# Nanobody mutations against a Sphingomonas DUF6265 protein

The target is a DUF6265 domain-containing protein from unclassified Sphingomonas.

Target sequence: MPLAATGSDDNTGLPEWLAGRWCGADGPQGQTCETWQQAAGGTMLGTSQTVKDGKTVAFEFLRITLEGGIAVYLPQPGGNPPVPFRAVAGKEGVTFVNAAHDYPQRIQYRRVSDMLTAEISLADGSKAMRWTFNRVH

Starting nanobody, numbered sequentially along the chain: EVQLVESGGGLVQPGGSLTLSCAASGSFIELYDMAWYRQAPGKKRELVAGINIDGSTDYMDSVKGRFTISRDNAKNSVYLQMNSLRAEDTAVYYCAAIFIGSPSILKYWGQGTLVTVSS

Backbone model:
């Protein structure tokens, strides 16, 4: 019998520093904001939304969950079925990998103060693309 | 939301040429990086050529100098000019619209058009 939850979730391994609303620069494609809820129940829920000329032109549902204490990034671009990326050991931020995916195979989030950087690439780091977001208060 | 329909595939002899077309609807392609992928029987789908929103292009090594990707935002269409075709170019070719507003990359796919290079 598992002990009744004592009112605390075990969120160990989740990138809780990601919580908040993060917006990129307004540009020709519109402005993209990612929003991540505080961790709860071993899960972080998130969304990505791009708005151009007052209209939503793209969105994603996002999750980061724990499987055996390892964070798993579960993006759902446009609400499509998720492609899982599993956390790997690293020195900066959090890095998720799925070498079987065509592109990306690697996704990294890093936070410095109120700046969030997301980078994607092939597993070996090649063909990298980067986004920079600022925290919205 | 964006729908993509490819056309222009067919049977062609080695050394021949084809132009593939991709007509988009439901959204404007000016919001997307556009690409052509291909998948040969028993192989993984692979990126052939891409054209970014700013017009910059990239090609897989084996098609450089032979294939040209272009976009016409006014016609909401993307093209792949394929010259000097070889047997290894035989594949189903897919148009893709790629939204790069998020790290997980949102892709929309067409149904594909078959290109067969055979003597």

Every structure and outcome here is a computed prediction about the interface, not an experimental measurement.

## Trial 1: L31Y+S102R+L106R

L31Y+S102R+L106R gives a large predicted loss against the starting design. Originally, binder L31 in CDR1 lies against target K52, while in CDR3, S102 grazes target S48 and W131 and L106 rests on target P77 and G78. The mutant cannot be placed reliably, so its contacts are unknown. The bulky, charged arginines may be hard to accommodate.

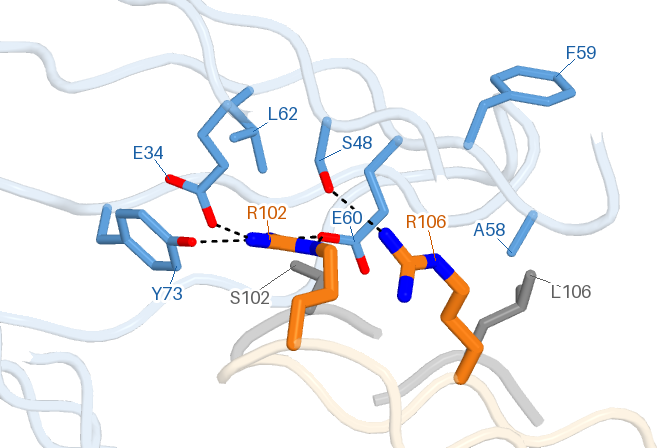
S102R and L106R near target E34, S48 and E60, with old side chains in gray, new ones in orange and target residues in blue. The close-ups each come from a single predicted structure, whose polar contacts are dashed; the text counts only contacts that most of the models share.

## Trial 2: L31M+I105V

L31M+I105V scores level with the starting design and is not kept. Binder M31 preserves the backbone hydrogen bond to target Q29 and the contact with K52, and also reaches V57. Binder V105 stays on target P104 while trading I120 for Y103. These conservative hydrophobic swaps appear tolerated.

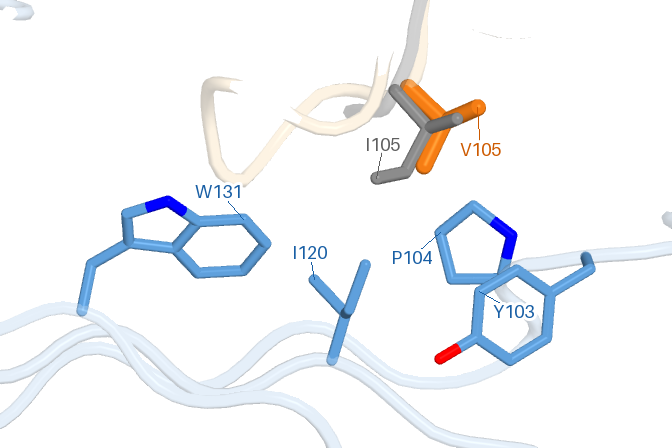
I105V with target Y103, P104, I120 and W131.

## Trial 3: I53N+I105Q+K107L

I53N+I105Q+K107L is predicted to destabilize the complex. It puts polar groups where binder I53 meets target Q29 and binder I105 meets target P104 and I120. It also removes the lysine that forms a salt bridge with target D102. Any of these could matter, but no dependable pose emerges to tell them apart.

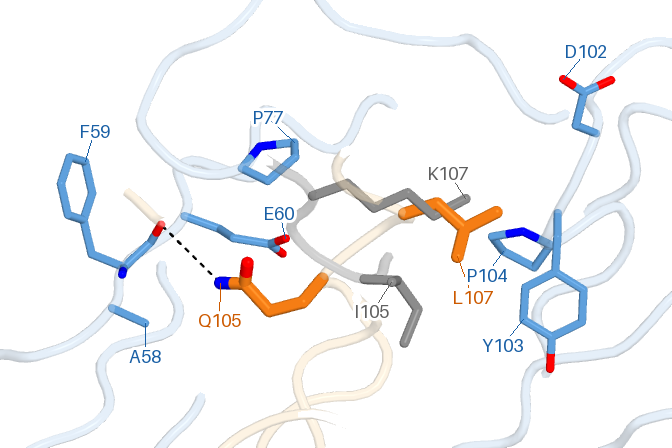
I105Q and K107L beside target D102, Y103 and P104.

## Trial 4: F99L+P103S

With F99L+P103S, the modelled interface deteriorates sharply. In the starting design, binder F99 covers target T50, V57 and A58, and binder P103 sits against target A118 and W131. The new arrangement is uncertain. Serine lacks proline's rigid, nonpolar ring, a plausible cost that cannot be separated here from that of F99L.

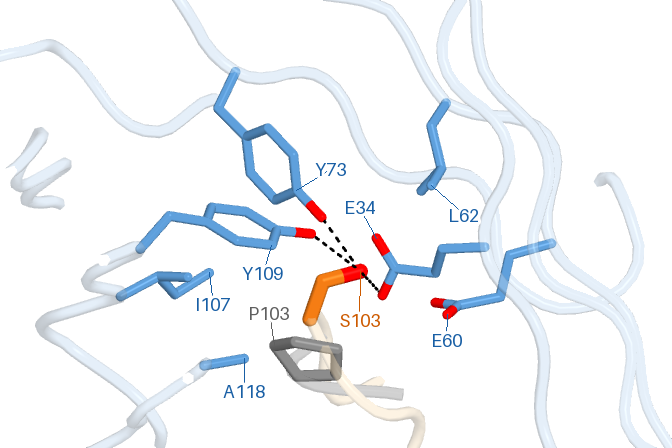
P103S among target E34, Y109 and A118.

## Trial 5: I100S+P103G

I100S+P103G scores below the starting design. The mutations strip away the side chains that touch target M129, from binder position 100, and target A118 and W131, from position 103. Less hydrophobic surface and a floppier CDR3 may be responsible, although the mutant has no trustworthy placement to inspect.

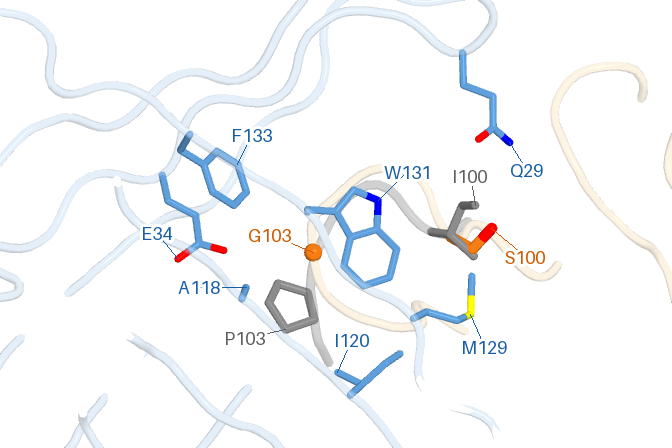
I100S and P103G near target A118, M129 and W131.

## Trial 6: G101W+S104F+L106V

G101W+S104F+L106V is computed to be strongly unfavorable. Binder G101 originally skims target T32, T50 and W131, where tryptophan may not fit. Phenylalanine lacks the hydroxyl that suits binder S104 to hydrogen bonding with target E60, and valine has less reach toward target P77. With no convincing pose, these remain inferences.

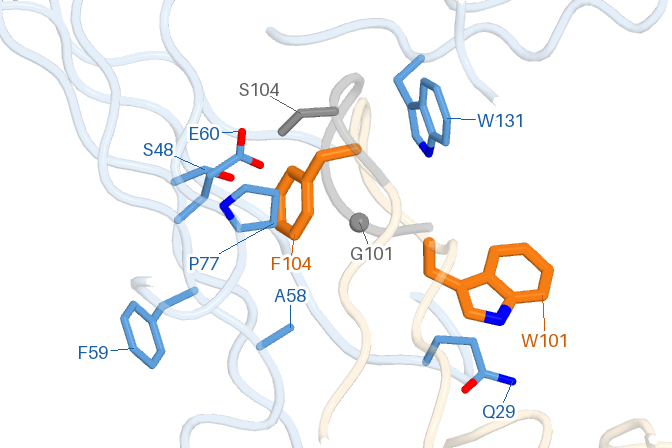
G101W and S104F with target S48, E60 and W131.

## Trial 7: P103G+L106I

P103G+L106I brings a predicted loss. The binder gives up the proline against target A118 and W131 and changes the branching of the side chain beside target P77 and G78. Its new contacts are unresolved. Each trial replacing binder P103 has fared poorly, which suggests the ring matters, though it never changes alone.

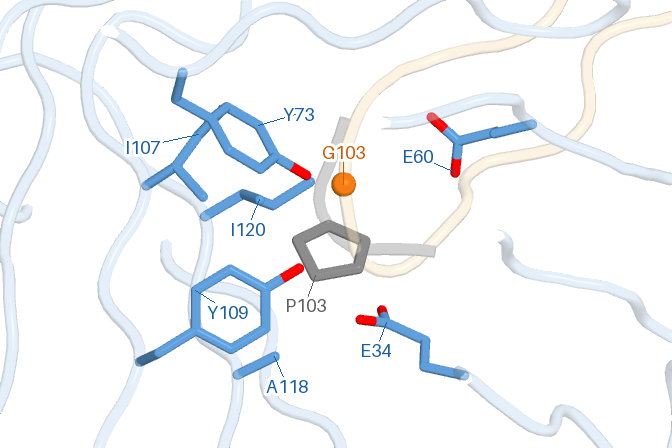
P103G near target Y109, A118 and I120.

## Trial 8: G101N+L106R

The modelled interface deteriorates with G101N+L106R. Asparagine adds bulk near target T32 and T50, and arginine puts a charge where leucine lay against target P77 and G78. No reliable pose shows which matters more. L106R also appears in trial 1, consistent with a preference for a nonpolar residue there.

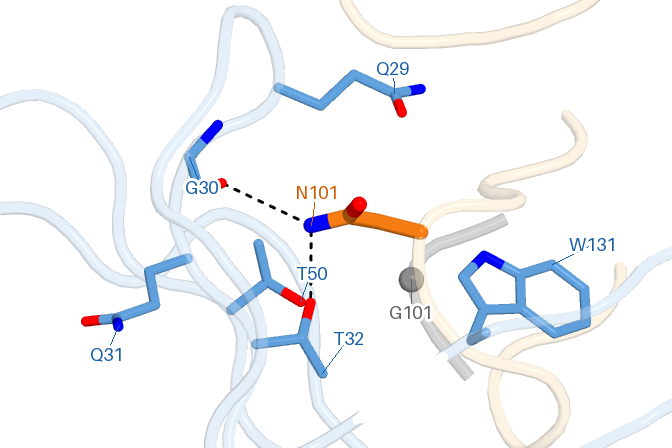
G101N beside target T32, T50 and W131.

## Trial 9: I53F+G101S

I53F+G101S gives a large predicted gain and becomes the best design so far. In CDR2, binder F53 spans target P28 as well as Q29, plausibly because a flat aromatic ring suits the proline's surface. Binder S101 only brushes target T32, T50, E60 and W131.

Other contacts rearrange too. Binder F28 now meets target K55 and V57, and binder Y32 hydrogen bonds to the backbone of target V57. Meanwhile, binder P103 leaves target A118 and W131, and binder I105 leaves target I120. Fuller engagement of CDR1 and CDR2 may explain the gain, but neither mutation can be credited alone.

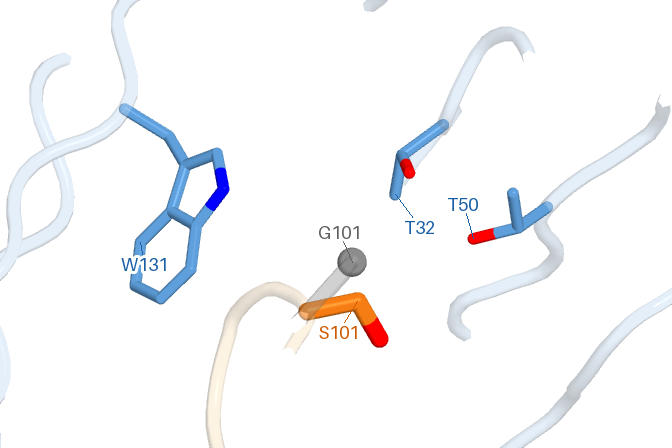
G101S beside target T32, T50 and W131.

## Trial 10: L31T+F53Q

L31T+F53Q scores far below the best design so far. Polar residues replace binder L31, which lies against target Q29, K52 and V57, and binder F53, which covers target P28 and Q29. The mutant's position is uncertain, but loss of nonpolar contact across this patch is a reasonable explanation.

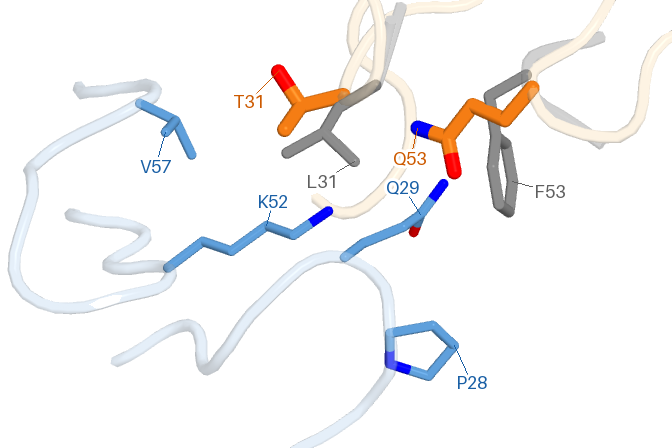
L31T and F53Q with target P28, Q29, K52 and V57.

## Trial 11: F53Y+K107V

F53Y+K107V is computed to be neutral and is not carried forward. Binder Y53 covers target P28 and Q29 as phenylalanine does, so either ring seems adequate. Binder K107 by now only grazes target D102, and valine is similarly peripheral near target N80, which may explain why the charge is dispensable.

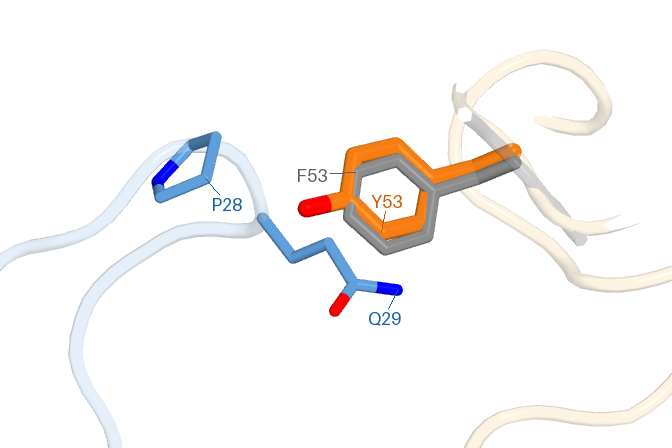
F53Y against target P28 and Q29.

## Trial 12: L31M+I105V+K107R

L31M+I105V+K107R leaves the prediction essentially unchanged, and the trial 9 design stays. Binder M31 keeps the backbone hydrogen bond to target Q29 but loses leucine's packing. Binder V105 still touches target Y103, and binder R107 forms a salt bridge with target D102. These effects may cancel, or each may be small.

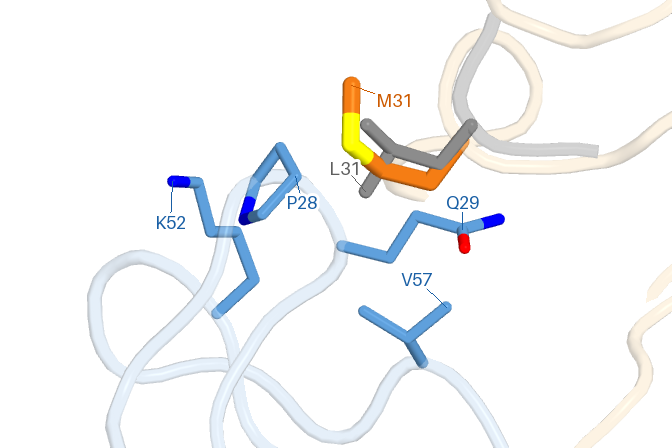
L31M near target P28, Q29, K52 and V57.

## Trial 13: L31I+S102Y

L31I+S102Y is predicted to destabilize the complex. Binder I31 reproduces leucine's contacts. Binder Y102 reaches a broad hydrophobic patch including target I107, Y109, A118 and I120, but gives up serine's hydrogen bond to target E34. Binder Y32 and F99 also lose their hold on target V57. The large ring may gain its contacts at the expense of the fit elsewhere.

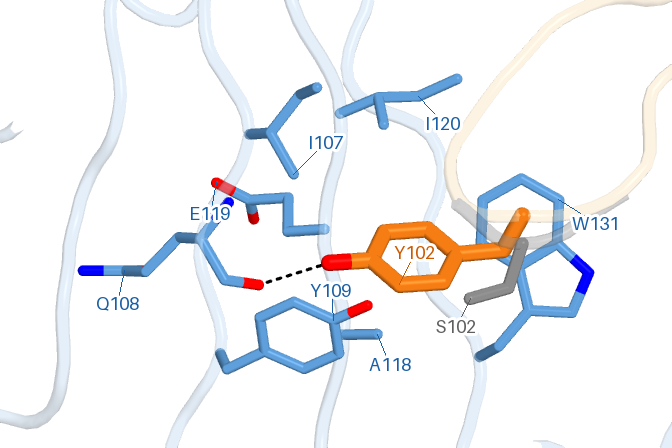
S102Y among target I107, Y109, A118, I120 and W131.

## Trial 14: F28D+I100V+S101F

For F28D+I100V+S101F, the result is a predicted loss. Binder D28 makes no lasting contact where phenylalanine met target K55 and V57, while binder V100 retains target M129 and W131. Binder F101 lies along target S48, A58, F59 and E60, and the neighboring binder S102 loses its backbone hydrogen bond to target S48. Both the missing CDR1 ring and crowding in CDR3 could contribute.

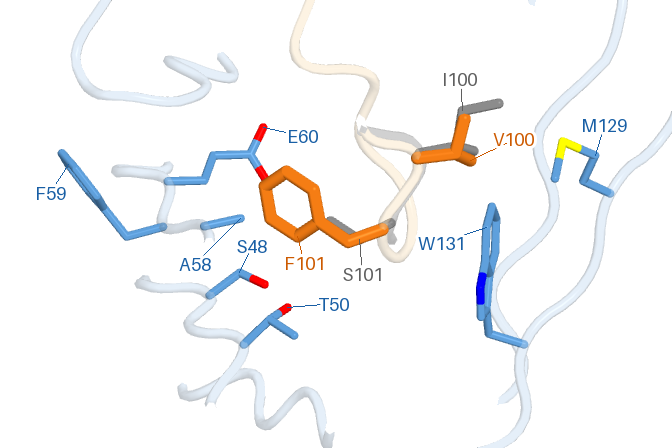
I100V and S101F with target S48, F59, E60, M129 and W131.

## Trial 15: F99L+S101T+S102G

With F99L+S101T+S102G, the modelled interface improves, making this the best design so far. Where serine made only glancing contact, binder T101 nestles against target T50, hydrogen bonds to it and forms a backbone hydrogen bond to target T32. Threonine's hydroxyl and methyl groups seem well matched to this partly polar strand surface.

Binder L99 makes lighter contact than phenylalanine, and G102 gives up serine's hydrogen bonds to target E34 and S48. Binder P103 moves from target E60 and L62 onto E34, Y109 and A118. Glycine may let the loop settle, but the individual contributions are unresolved, and all three mutations carry forward.

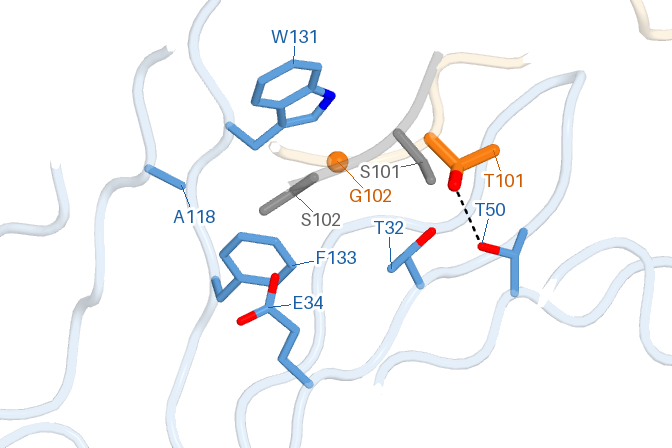
S101T and S102G near target T32, E34, T50 and W131.

## Trial 16: L31D+G102E

L31D+G102E is computed to be strongly unfavorable. Binder D31 exchanges leucine's packing and backbone hydrogen bond for a salt bridge with target K52. Binder E102 presses against target T32, W131 and F133, where glycine hardly made contact. The pose shifts, pulling binder F28 off target K55 and V57 and binder F53 off target P28. The new charge pair apparently cannot compensate.

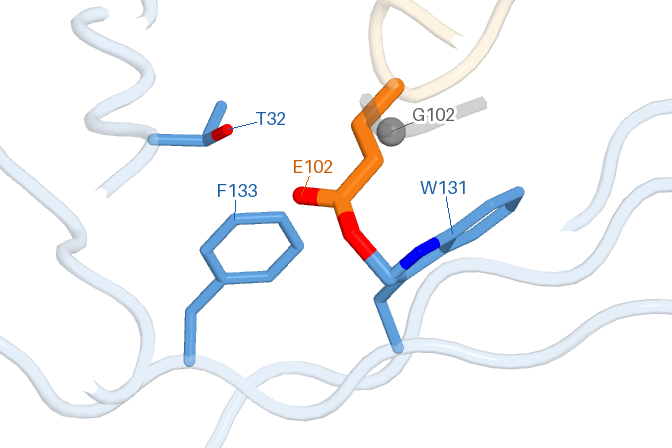
G102E with target T32, W131 and F133.

## Trial 17: G102R+S104G+I105Y

G102R+S104G+I105Y scores far below the best design so far. Binder R102 gains a salt bridge with target E34 and a hydrogen bond to target Y109, while binder P103 loses contact with that glutamate. Binder G104 lacks serine's hydrogen bond to target E60, and binder Y105 keeps target Y103 and P104 but misses I120. These losses, or the cost of burying arginine, may outweigh the new bonds.

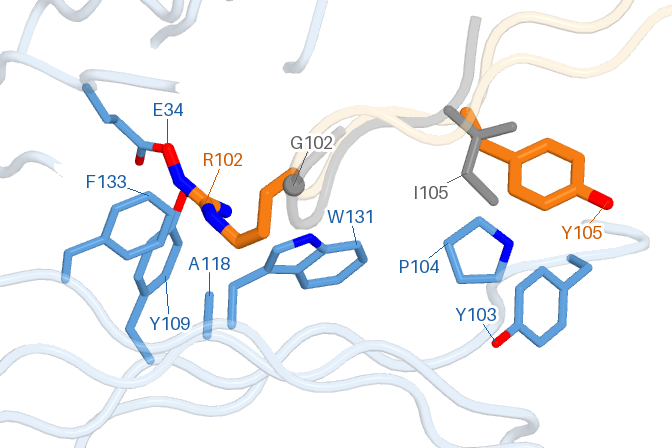
G102R and I105Y near target E34, Y103, P104 and Y109.

## Trial 18: F28N+L31F+G102N

F28N+L31F+G102N produces a large predicted loss. It removes the binder's ring from target K55 and V57, enlarges the residue against target K52, and adds a side chain near target W131. The mutant cannot be positioned with confidence, so its contacts offer no explanation.

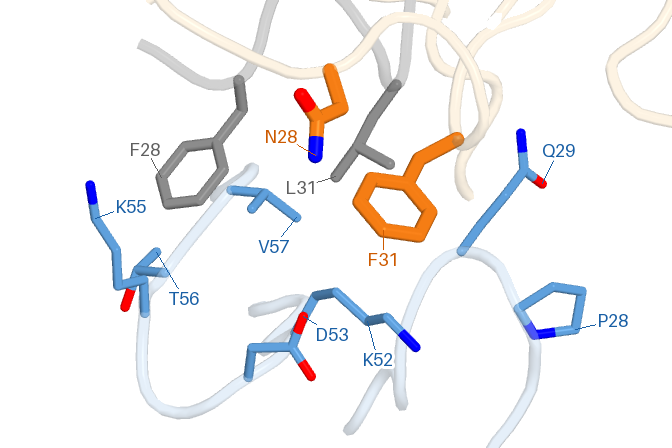
F28N and L31F beside target Q29, K52, K55 and V57.

## The final design and what the predictions favor

The best design overall comes from trial 15 and carries I53F+F99L+G101T+S102G relative to the start. It scores far above the starting nanobody, and its predicted interface is moderately confident.

Final sequence: EVQLVESGGGLVQPGGSLTLSCAASGSFIELYDMAWYRQAPGKKRELVAGINFDGSTDYMDSVKGRFTISRDNAKNSVYLQMNSLRAEDTAVYYCAAILITGPSILKYWGQGTLVTVSS

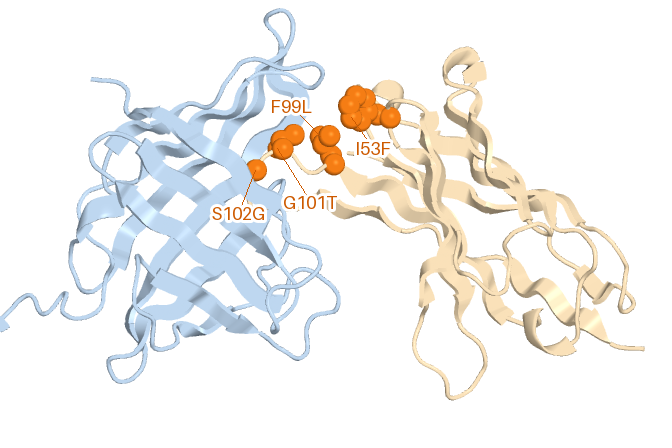
The final complex, with the target in pale blue, the binder in pale orange and side chains that differ from the start as orange spheres.

In CDR1 and CDR2, the predictions favor hydrophobic side chains: an aromatic ring at binder position 28 against target K55 and V57, leucine or methionine at 31 beside target Q29, and phenylalanine or tyrosine at 53 over target P28 and Q29.

In CDR3, they favor an aliphatic residue at binder position 100 against target M129 and W131, a small hydroxyl-bearing residue at 101 by target T32 and T50, and glycine or serine at 102. The loop continues with proline at 103 against target Y109, A118 and W131, serine at 104 bonding to target E60, isoleucine or valine at 105 by target Y103, and leucine at 106 on target P77. Binder positions 99 and 107 contribute little direct contact in the final model.

The predictions disfavor designs that make the hydrophobic CDR1 and CDR2 positions polar, put bulky residues at binder 101 or 102, or replace binder P103, S104 or L106. Because mutations always come in combination, each preference is an inference. Across these trials, an added salt bridge or a wider contact patch brings no predicted gain when it comes with a large side chain at the center of CDR3.